# Mutating a nanobody against a DUF4926 domain-containing protein

The surface this nanobody covers on its target, a DUF4926 domain-containing protein, is made of several strands, a short helix and a loop. It mixes acidic side chains with hydrophobic patches and exposed backbone. All structures and binding effects described here come from computer prediction, not from laboratory tests.

Target sequence: MSDTMIAMELIHADNLTPDQVMLGDLIKVDEDIVEVIFIESDSTGDNYDIQTENEFGEKEVTQYAYTDLIPLYVFTEEE

Starting nanobody: QVQLAESGGGLVQPGGSLRLSCSASGGISSFNRMGWYRQAPGKQRELVASITTSDPTKTNYADSVKGRFTISRDNVEKRVYLEMNNLKPEDTAVYYCNAIRRPLIYWGQGTQVTVSS

This is the structural model for those sequences.
């Protein structure tokens, strides 16, 4: 059996409302694609705080309204 | 390897209905999210609908299909469905099932849907 290296491509897969975001998701915040490490909503579900971590270990919290759309990114095999 | 199998495509008259089905080898419970993309000749592949496998109330739809298409999953977590109603010629495309087990996405082979009088 041949030894095959599979090349992977990062693609925009979906636009999620905050209630659809899961821990470990790669999302776009401003111009950066970052990993979701914490999610918390307020008591009414109107607002969500989502904490992300970049490749350098830097953490940031972004607040979203429940109607906001958050770009989800995933890896796919290159064509 | 993950293998996704689509079924339910075909030829239908405008205003008709089709139900697409997608199964995954080993079931769907290992995936976080599943959905459907479509691609018409000469066009970019576009997201049609998506669903959170662990919570089927968490869905998303393209604006062009809202109110006409419904994504769902079965209760035993084997399949994801796309119920397509009031089909229009512009819905003609190859429909691809996808499954996300983060951070990866997997694709089915596609099934042709043709809406023509």
């Amino acid at each position: 059996m041949s030894d095959t290296m599979i090349a992977m491509e990062l693609i925009h897969a979906d636009n999620l409302t905050p209630d659809q975001v899961m821990l470990g998701d790669l999302i776009k915040v401003d111009e950066d694609i970052v990993e979701v490490i914490f999610i918390e909503s307020d008591s009414t579900g109107d607002n969500y705080d989502i904490q992300t971590e970049n490749e350098f270990g830097e953490k940031e919290v972004t607040q979203y309204a429940y109607t906001d759309l958050i770009p989800l990114y995933v890896f796919t095999e290159e064509e | 390897q993950v293998q996704l199998a689509e079924s339910g495509g075909g030829l239908v008259q405008p205003g008709g209905s089709l139900r697409l089905s997608c199964s995954a080898s080993g079931g769907i419970s290992s995936f976080n999210r599943m959905g459907w993309y479509r691609q018409a000749p000469g066009k970019q592949r576009e997201l049609v609908a998506s669903i959170t496998t662990s919570d089927p109330t968490k869905t998303n739809y393209a604006d062009s299909v809202k109110g006409r298409f419904t994504i769902s999953r079965d209760n035993v977590e084997k399949r994801v469905y796309l119920e397509m109603n009031n089909l229009k010629p512009e819905d003609t495309a190859v429909y691809y099932c996808n499954a996300i087990r983060r951070p990866l996405i997997y694709w089915g082979q596609g099934t042709q849907v043709t809406v023509s009088s």

Residues are numbered sequentially along each chain, without an antibody numbering scheme. The nanobody's CDR1 and CDR2, helped by its framework, face the target between A13 and M22, while CDR3 reaches target D25 and runs along the V74 to T76 strand. Each mutant is built on and compared with the reference, the best design so far.

## 1. R33->H

After R33->H, the predicted affinity for the target is much lower. In the reference, this CDR1 arginine forms a salt bridge with target D14 and rests against L16. The mutant has no reliable binding pose. Histidine is shorter and mostly neutral, so it probably cannot replace a long cation on this acidic surface.

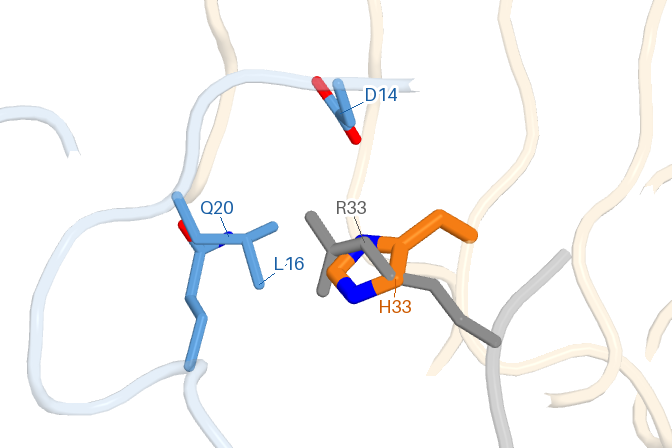
R33->H near target D14, L16 and Q20, with the old side chain in gray, the new one in orange and target residues in blue. Dashes in these pictures mark polar contacts in a single prediction; the discussion ignores those that don't recur across predictions.

## 2. I100->W/I105->V

I100->W/I105->V on the target: probable severe impairment. Both CDR3 isoleucines lie against target V74, and I105 also meets I11 and T76 and shares a backbone hydrogen bond with F75. The model cannot place the mutant with certainty. Tryptophan may crowd the strand while valine covers less of it, but their effects cannot be separated.

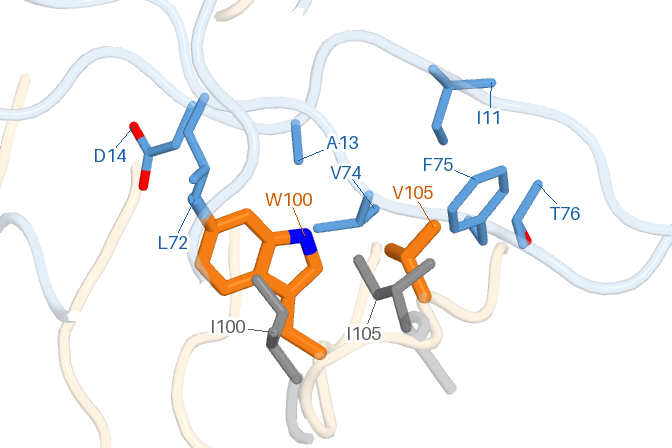
I100->W/I105->V beside target I11, V74, F75 and T76.

## 3. N32->K

Once N32->K is introduced, the predicted interaction with the target weakens. This CDR1 position touches target M22 as either asparagine or lysine, so the contacts do not explain the loss. The added charge finds no salt bridge, despite the target's acidity.

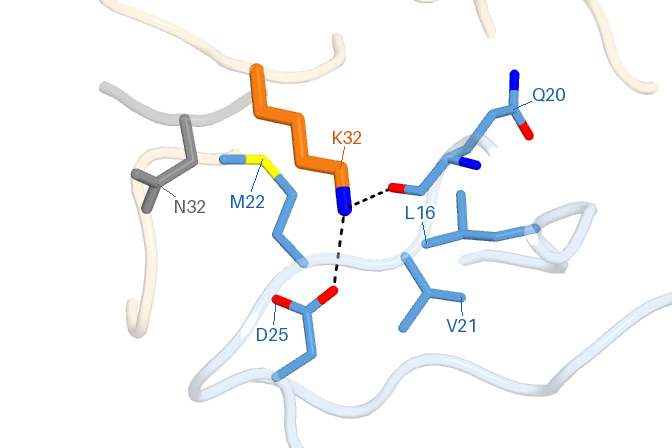
N32->K near target Q20, M22 and D25.

## 4. R102->K

After R102->K, the modelled affinity is higher. The CDR3 arginine lies against target M22 and D25, forming a salt bridge with the latter. Lysine keeps that bridge and trades the packing for a hydrogen bond to the backbone of target L23, while framework N60 gains one to target Q20. The smaller charged group may fit this spot more easily. This mutant becomes the reference.

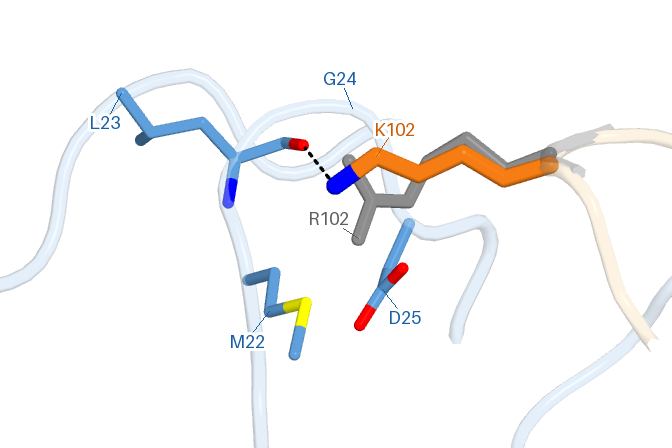
R102->K beside target M22, L23, G24 and D25.

## 5. S50->D/K58->E

S50->D/K58->E on the target: probable heavy loss of binding. In CDR2, S50 hydrogen bonds to target D14, while K58 now engages both the backbone and the charge of D19 and leans on Q20. No dependable pose emerges for the mutant. Each mutation puts an acid opposite an aspartate, making repulsion a likely cause.

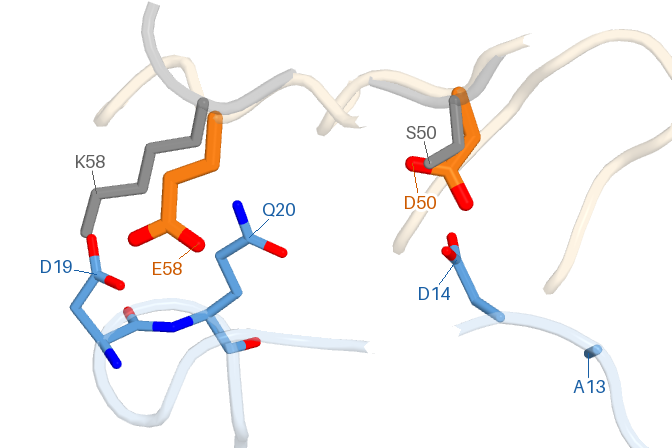
S50->D/K58->E, overlaid on the reference pose, near target D14, D19 and Q20.

## 6. K58->R/I105->V

Once K58->R/I105->V is introduced, the computed interaction weakens sharply. Arginine preserves the charge facing target D19, and valine remains hydrophobic beside V74 and T76, yet the mutant's placement is uncertain. Shape may matter as well as chemical class, though either mutation could be responsible.

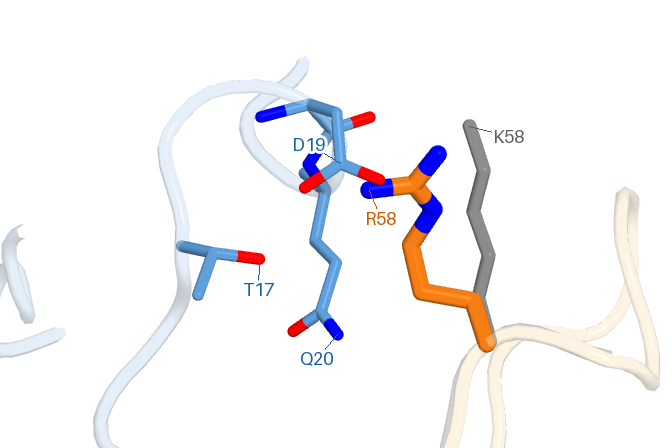
K58->R, overlaid on the reference pose, near target T17, D19 and Q20.

## 7. T57->V/I100->L

After T57->V/I100->L, the expected affinity is far lower. T57 in CDR2 has no lasting contact with the target, whereas I100 sits against target V74. The mutant yields no trustworthy complex. Leucine branches farther from the backbone than isoleucine and may fit V74 poorly, which makes it the likelier suspect.

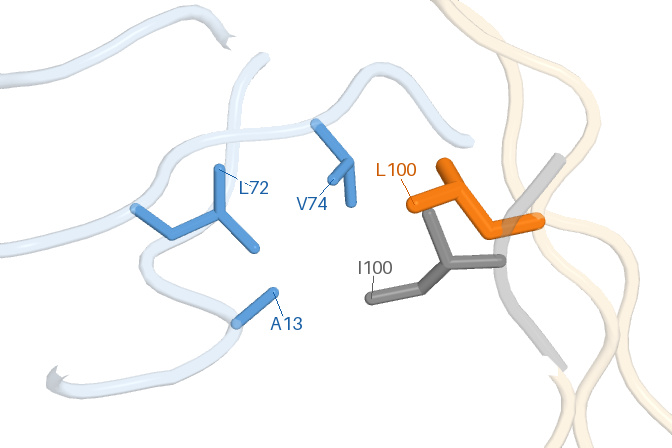
I100->L beside target A13, L72 and V74.

## 8. R33->E/I100->L

R33->E/I100->L on the target: probable major impairment. Glutamate reverses the charge that pairs with target D14, and leucine again alters the contact with V74. The model settles on no clear pose. Repulsion at position 33 would agree with the histidine result, but the leucine could also account for the loss.

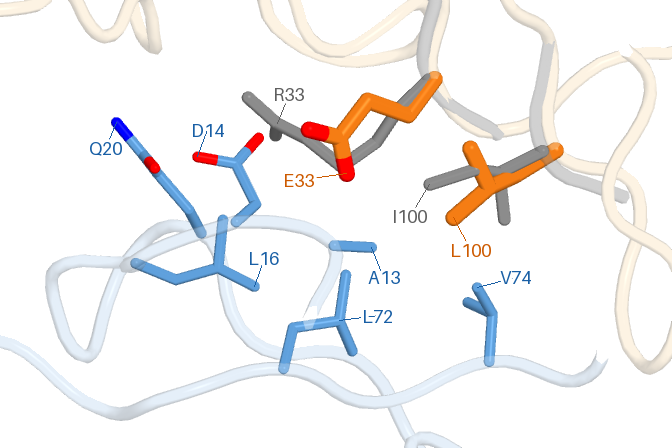
R33->E/I100->L, overlaid on the reference pose, near target D14, L16 and V74.

## 9. I100->F/I105->E

Once I100->F/I105->E is introduced, the predicted interaction weakens greatly. The isoleucines covering target V74 give way to a ring and an acid, and the binding geometry becomes uncertain. Phenylalanine may be too bulky, and burying glutamate against a hydrophobic strand is generally costly.

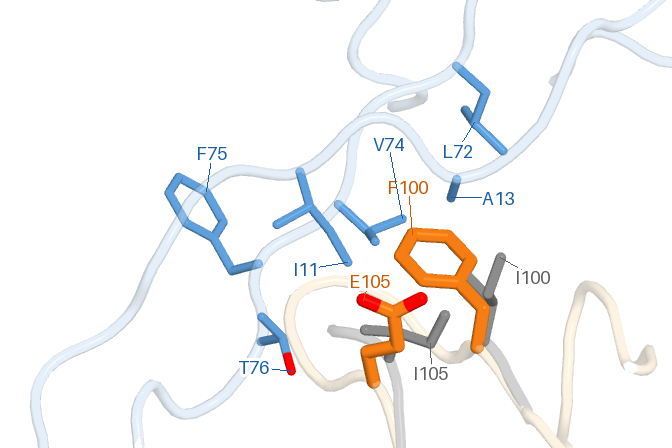
I100->F/I105->E, overlaid on the reference pose, near target I11, V74, F75 and T76.

## 10. N32->D/I105->R

After N32->D/I105->R, the modelled affinity is much lower. In the reference, N32 only grazes target M22, while I105 is seated against V74 and T76. The mutant cannot be positioned reliably. Both mutations bring charge to uncharged partners, and the arginine plausibly disturbs the more substantial contact.

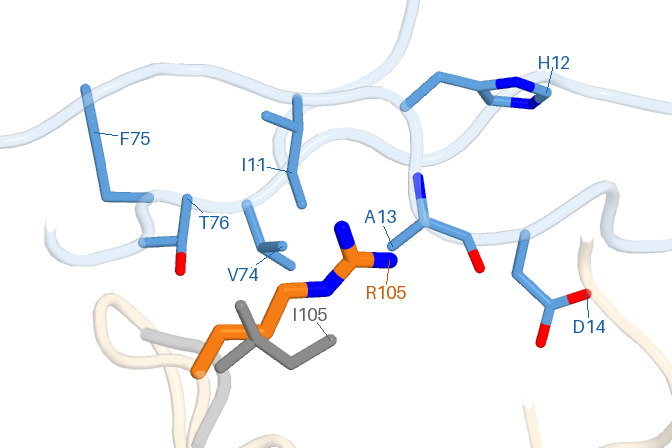
I105->R, overlaid on the reference pose, near target I11, V74, F75 and T76.

## 11. T52->N/K102->V

T52->N/K102->V on the target: probable improvement. In CDR2, asparagine makes fuller contact with target M22 than threonine does. In CDR3, valine gives up lysine's bonds to target L23 and D25 and settles against G24, where the absence of a side chain lets a hydrophobic group approach the backbone.

The nanobody's R33 leaves target D14 and L16, takes over the D25 salt bridge and meets M22. Its P103 gains contact with target L26, while K58 loses its packing against Q20. The gain may come from this rearrangement, which keeps D25 paired, and neither mutation can be credited alone. Both are carried into the new reference.

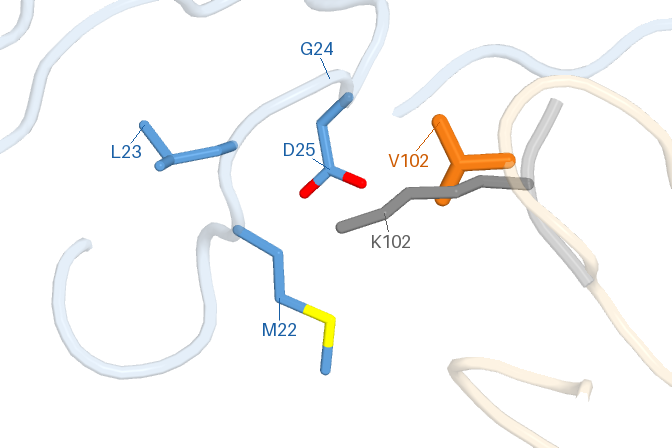
K102->V beside target M22, L23, G24 and D25.

## 12. S50->G

Once S50->G is introduced, the computed interaction weakens substantially. Serine only brushes target D14 in this reference, and glycine makes no persistent contact. So small a change in contacts hardly explains so large an effect. Glycine may loosen CDR2, or the hydroxyl may matter more than this pose suggests.

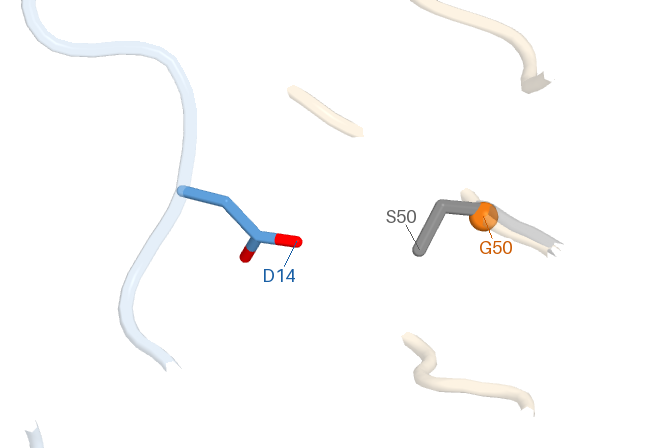
S50->G opposite target D14.

## 13. N32->L/P103->A

After N32->L/P103->A, the predicted affinity is far lower. Leucine still touches target M22. Alanine keeps proline's contact with target L26 and its backbone hydrogen bond to F75, but no longer lies against F75. Losing that surface and proline's rigidity could be costly, although the leucine may contribute.

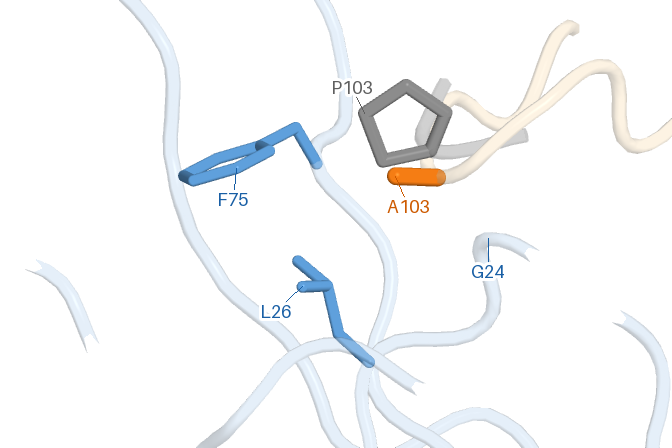
P103->A near target G24, L26 and F75.

## 14. T59->S/I105->V

T59->S/I105->V on the target: probable impairment. Serine in CDR2 retains the backbone hydrogen bond to target Q20, and valine retains isoleucine's contacts with V74, F75 and T76. Each mutation trims one carbon, which may loosen the fit, but the unchanged partners offer no clear explanation.

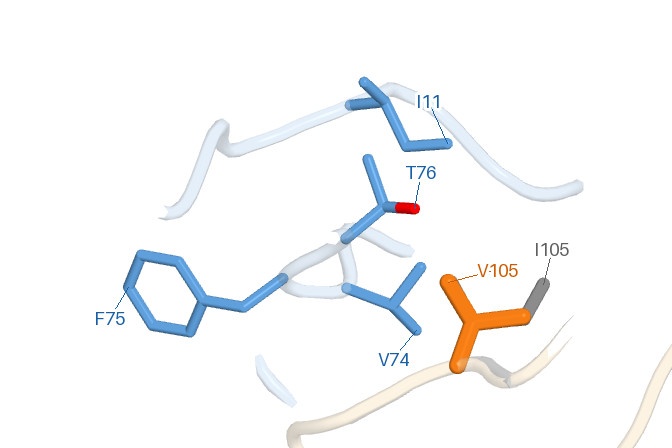
I105->V beside target I11, V74, F75 and T76.

## 15. L104->D/I105->V

Once L104->D/I105->V is introduced, the expected interaction weakens severely. L104 in CDR3 covers target F75, next to I105's contacts along the same strand, and the mutant has no well-defined pose. Since the previous mutant keeps its pose with V105, the aspartate probably adds damage by putting charge against an aromatic ring.

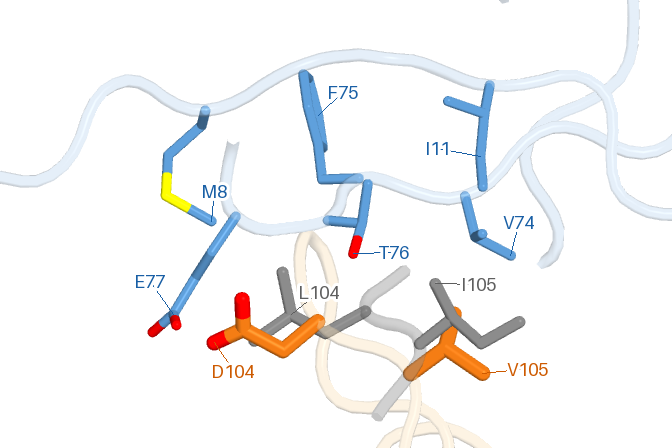
L104->D/I105->V near target M8, V74, F75 and T76.

## 16. N32->F/I105->L

After N32->F/I105->L, the modelled affinity is much lower. Phenylalanine adds bulk opposite target M22, and leucine changes the branching against V74 and T76. The complex is too uncertain to reveal new contacts. Hydrophobicity alone appears insufficient at one or both sites.

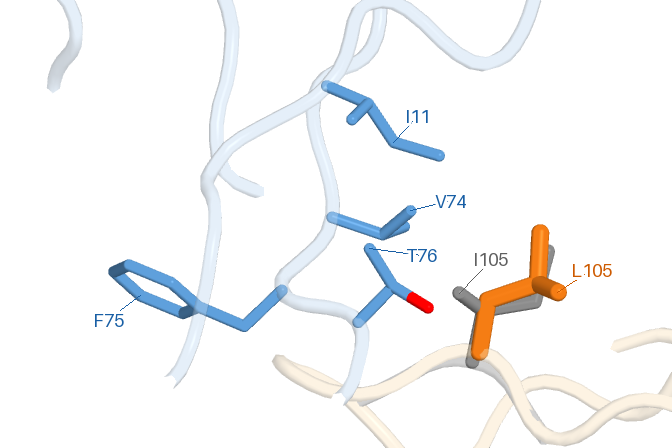
I105->L, overlaid on the reference pose, near target I11, V74, F75 and T76.

## 17. T57->V/L104->Y

T57->V/L104->Y on the target: probable improvement. Tyrosine keeps leucine's contact with target F75 and extends to M8, and the nanobody's K58 again rests against target Q20. Position 57 has no stable target contact before or after. A broad ring spanning methionine and phenylalanine is the likelier source of the gain, though it is not tested alone. The pair joins the reference, and the acceptance of V57 here adds to the suspicion of L100 in mutant 7.

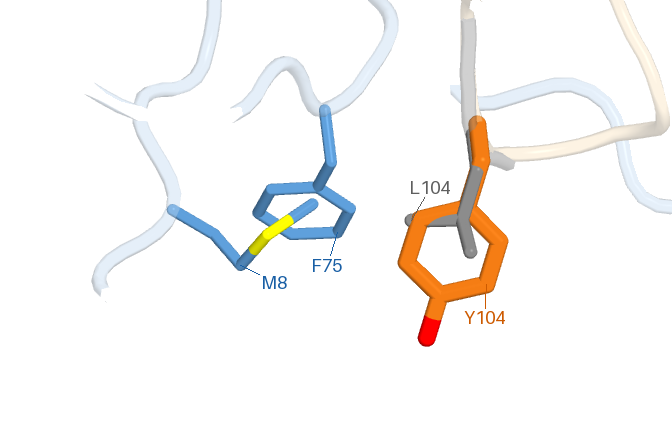
L104->Y beside target M8 and F75.

## 18. V102->A/Y104->I

Once V102->A/Y104->I is introduced, the predicted interaction weakens. Alanine only skims target G24 and D25, where valine sits firmly against G24. Isoleucine reaches target M8 but loses F75. Both smaller side chains seem to cover less of the target, and the reference stays as it is.

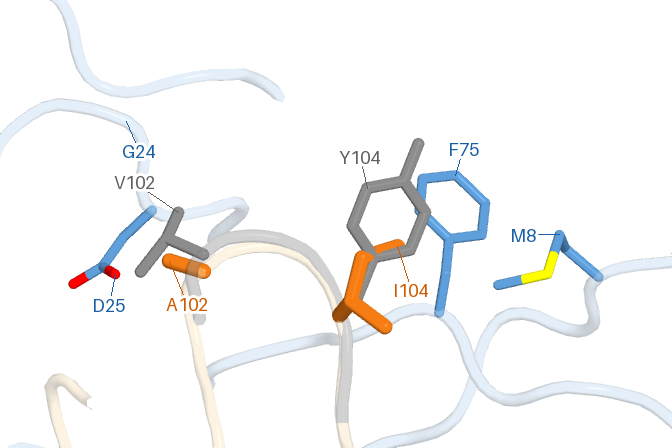
V102->A/Y104->I near target M8, G24, D25 and F75.

## The final design and what this target wants

The best design is mutant 17, which differs from the start by T52->N/T57->V/R102->V/L104->Y. Its predicted binding is far better than the starting nanobody's, and its interface is modelled with confidence.

Final nanobody: QVQLAESGGGLVQPGGSLRLSCSASGGISSFNRMGWYRQAPGKQRELVASINTSDPVKTNYADSVKGRFTISRDNVEKRVYLEMNNLKPEDTAVYYCNAIRVPYIYWGQGTQVTVSS

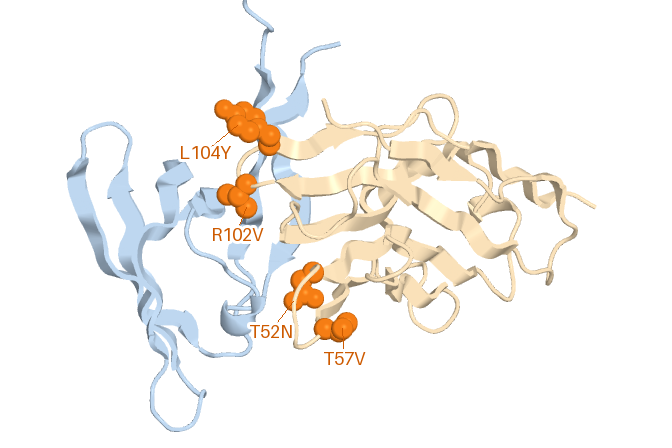
The whole final complex, with the target in pale blue, the nanobody in pale orange and the side chains that differ from the start as orange spheres.

The predictions favor a closely fitted, largely hydrophobic CDR3. The nanobody's I100 and I105 cover target V74, P103 meets L26 and F75, and the backbones of P103 and I105 hydrogen bond to F75. Position 102 does best with valine against target G24, and position 104 with an aromatic ring spanning M8 and F75.

Opposite the target's aspartates, the predictions favor cations and hydrogen bond donors: R33 for D25, K58 for D19, and S50 and N60 for D14. They also favor keeping the small, neutral N32 beside target M22. Framework Y37, L47 and W107 complete the interface at target A13, D14 and T76, but their replacement is untested.

The changes to avoid, by these predictions, are acids facing the aspartates, charges against the hydrophobic strand, and loss of the side chains of R33 or S50. Every mutant that replaces I100 or I105 fares worse, even with a similar residue. Each of those carries two mutations, so keeping both isoleucines is the cautious reading.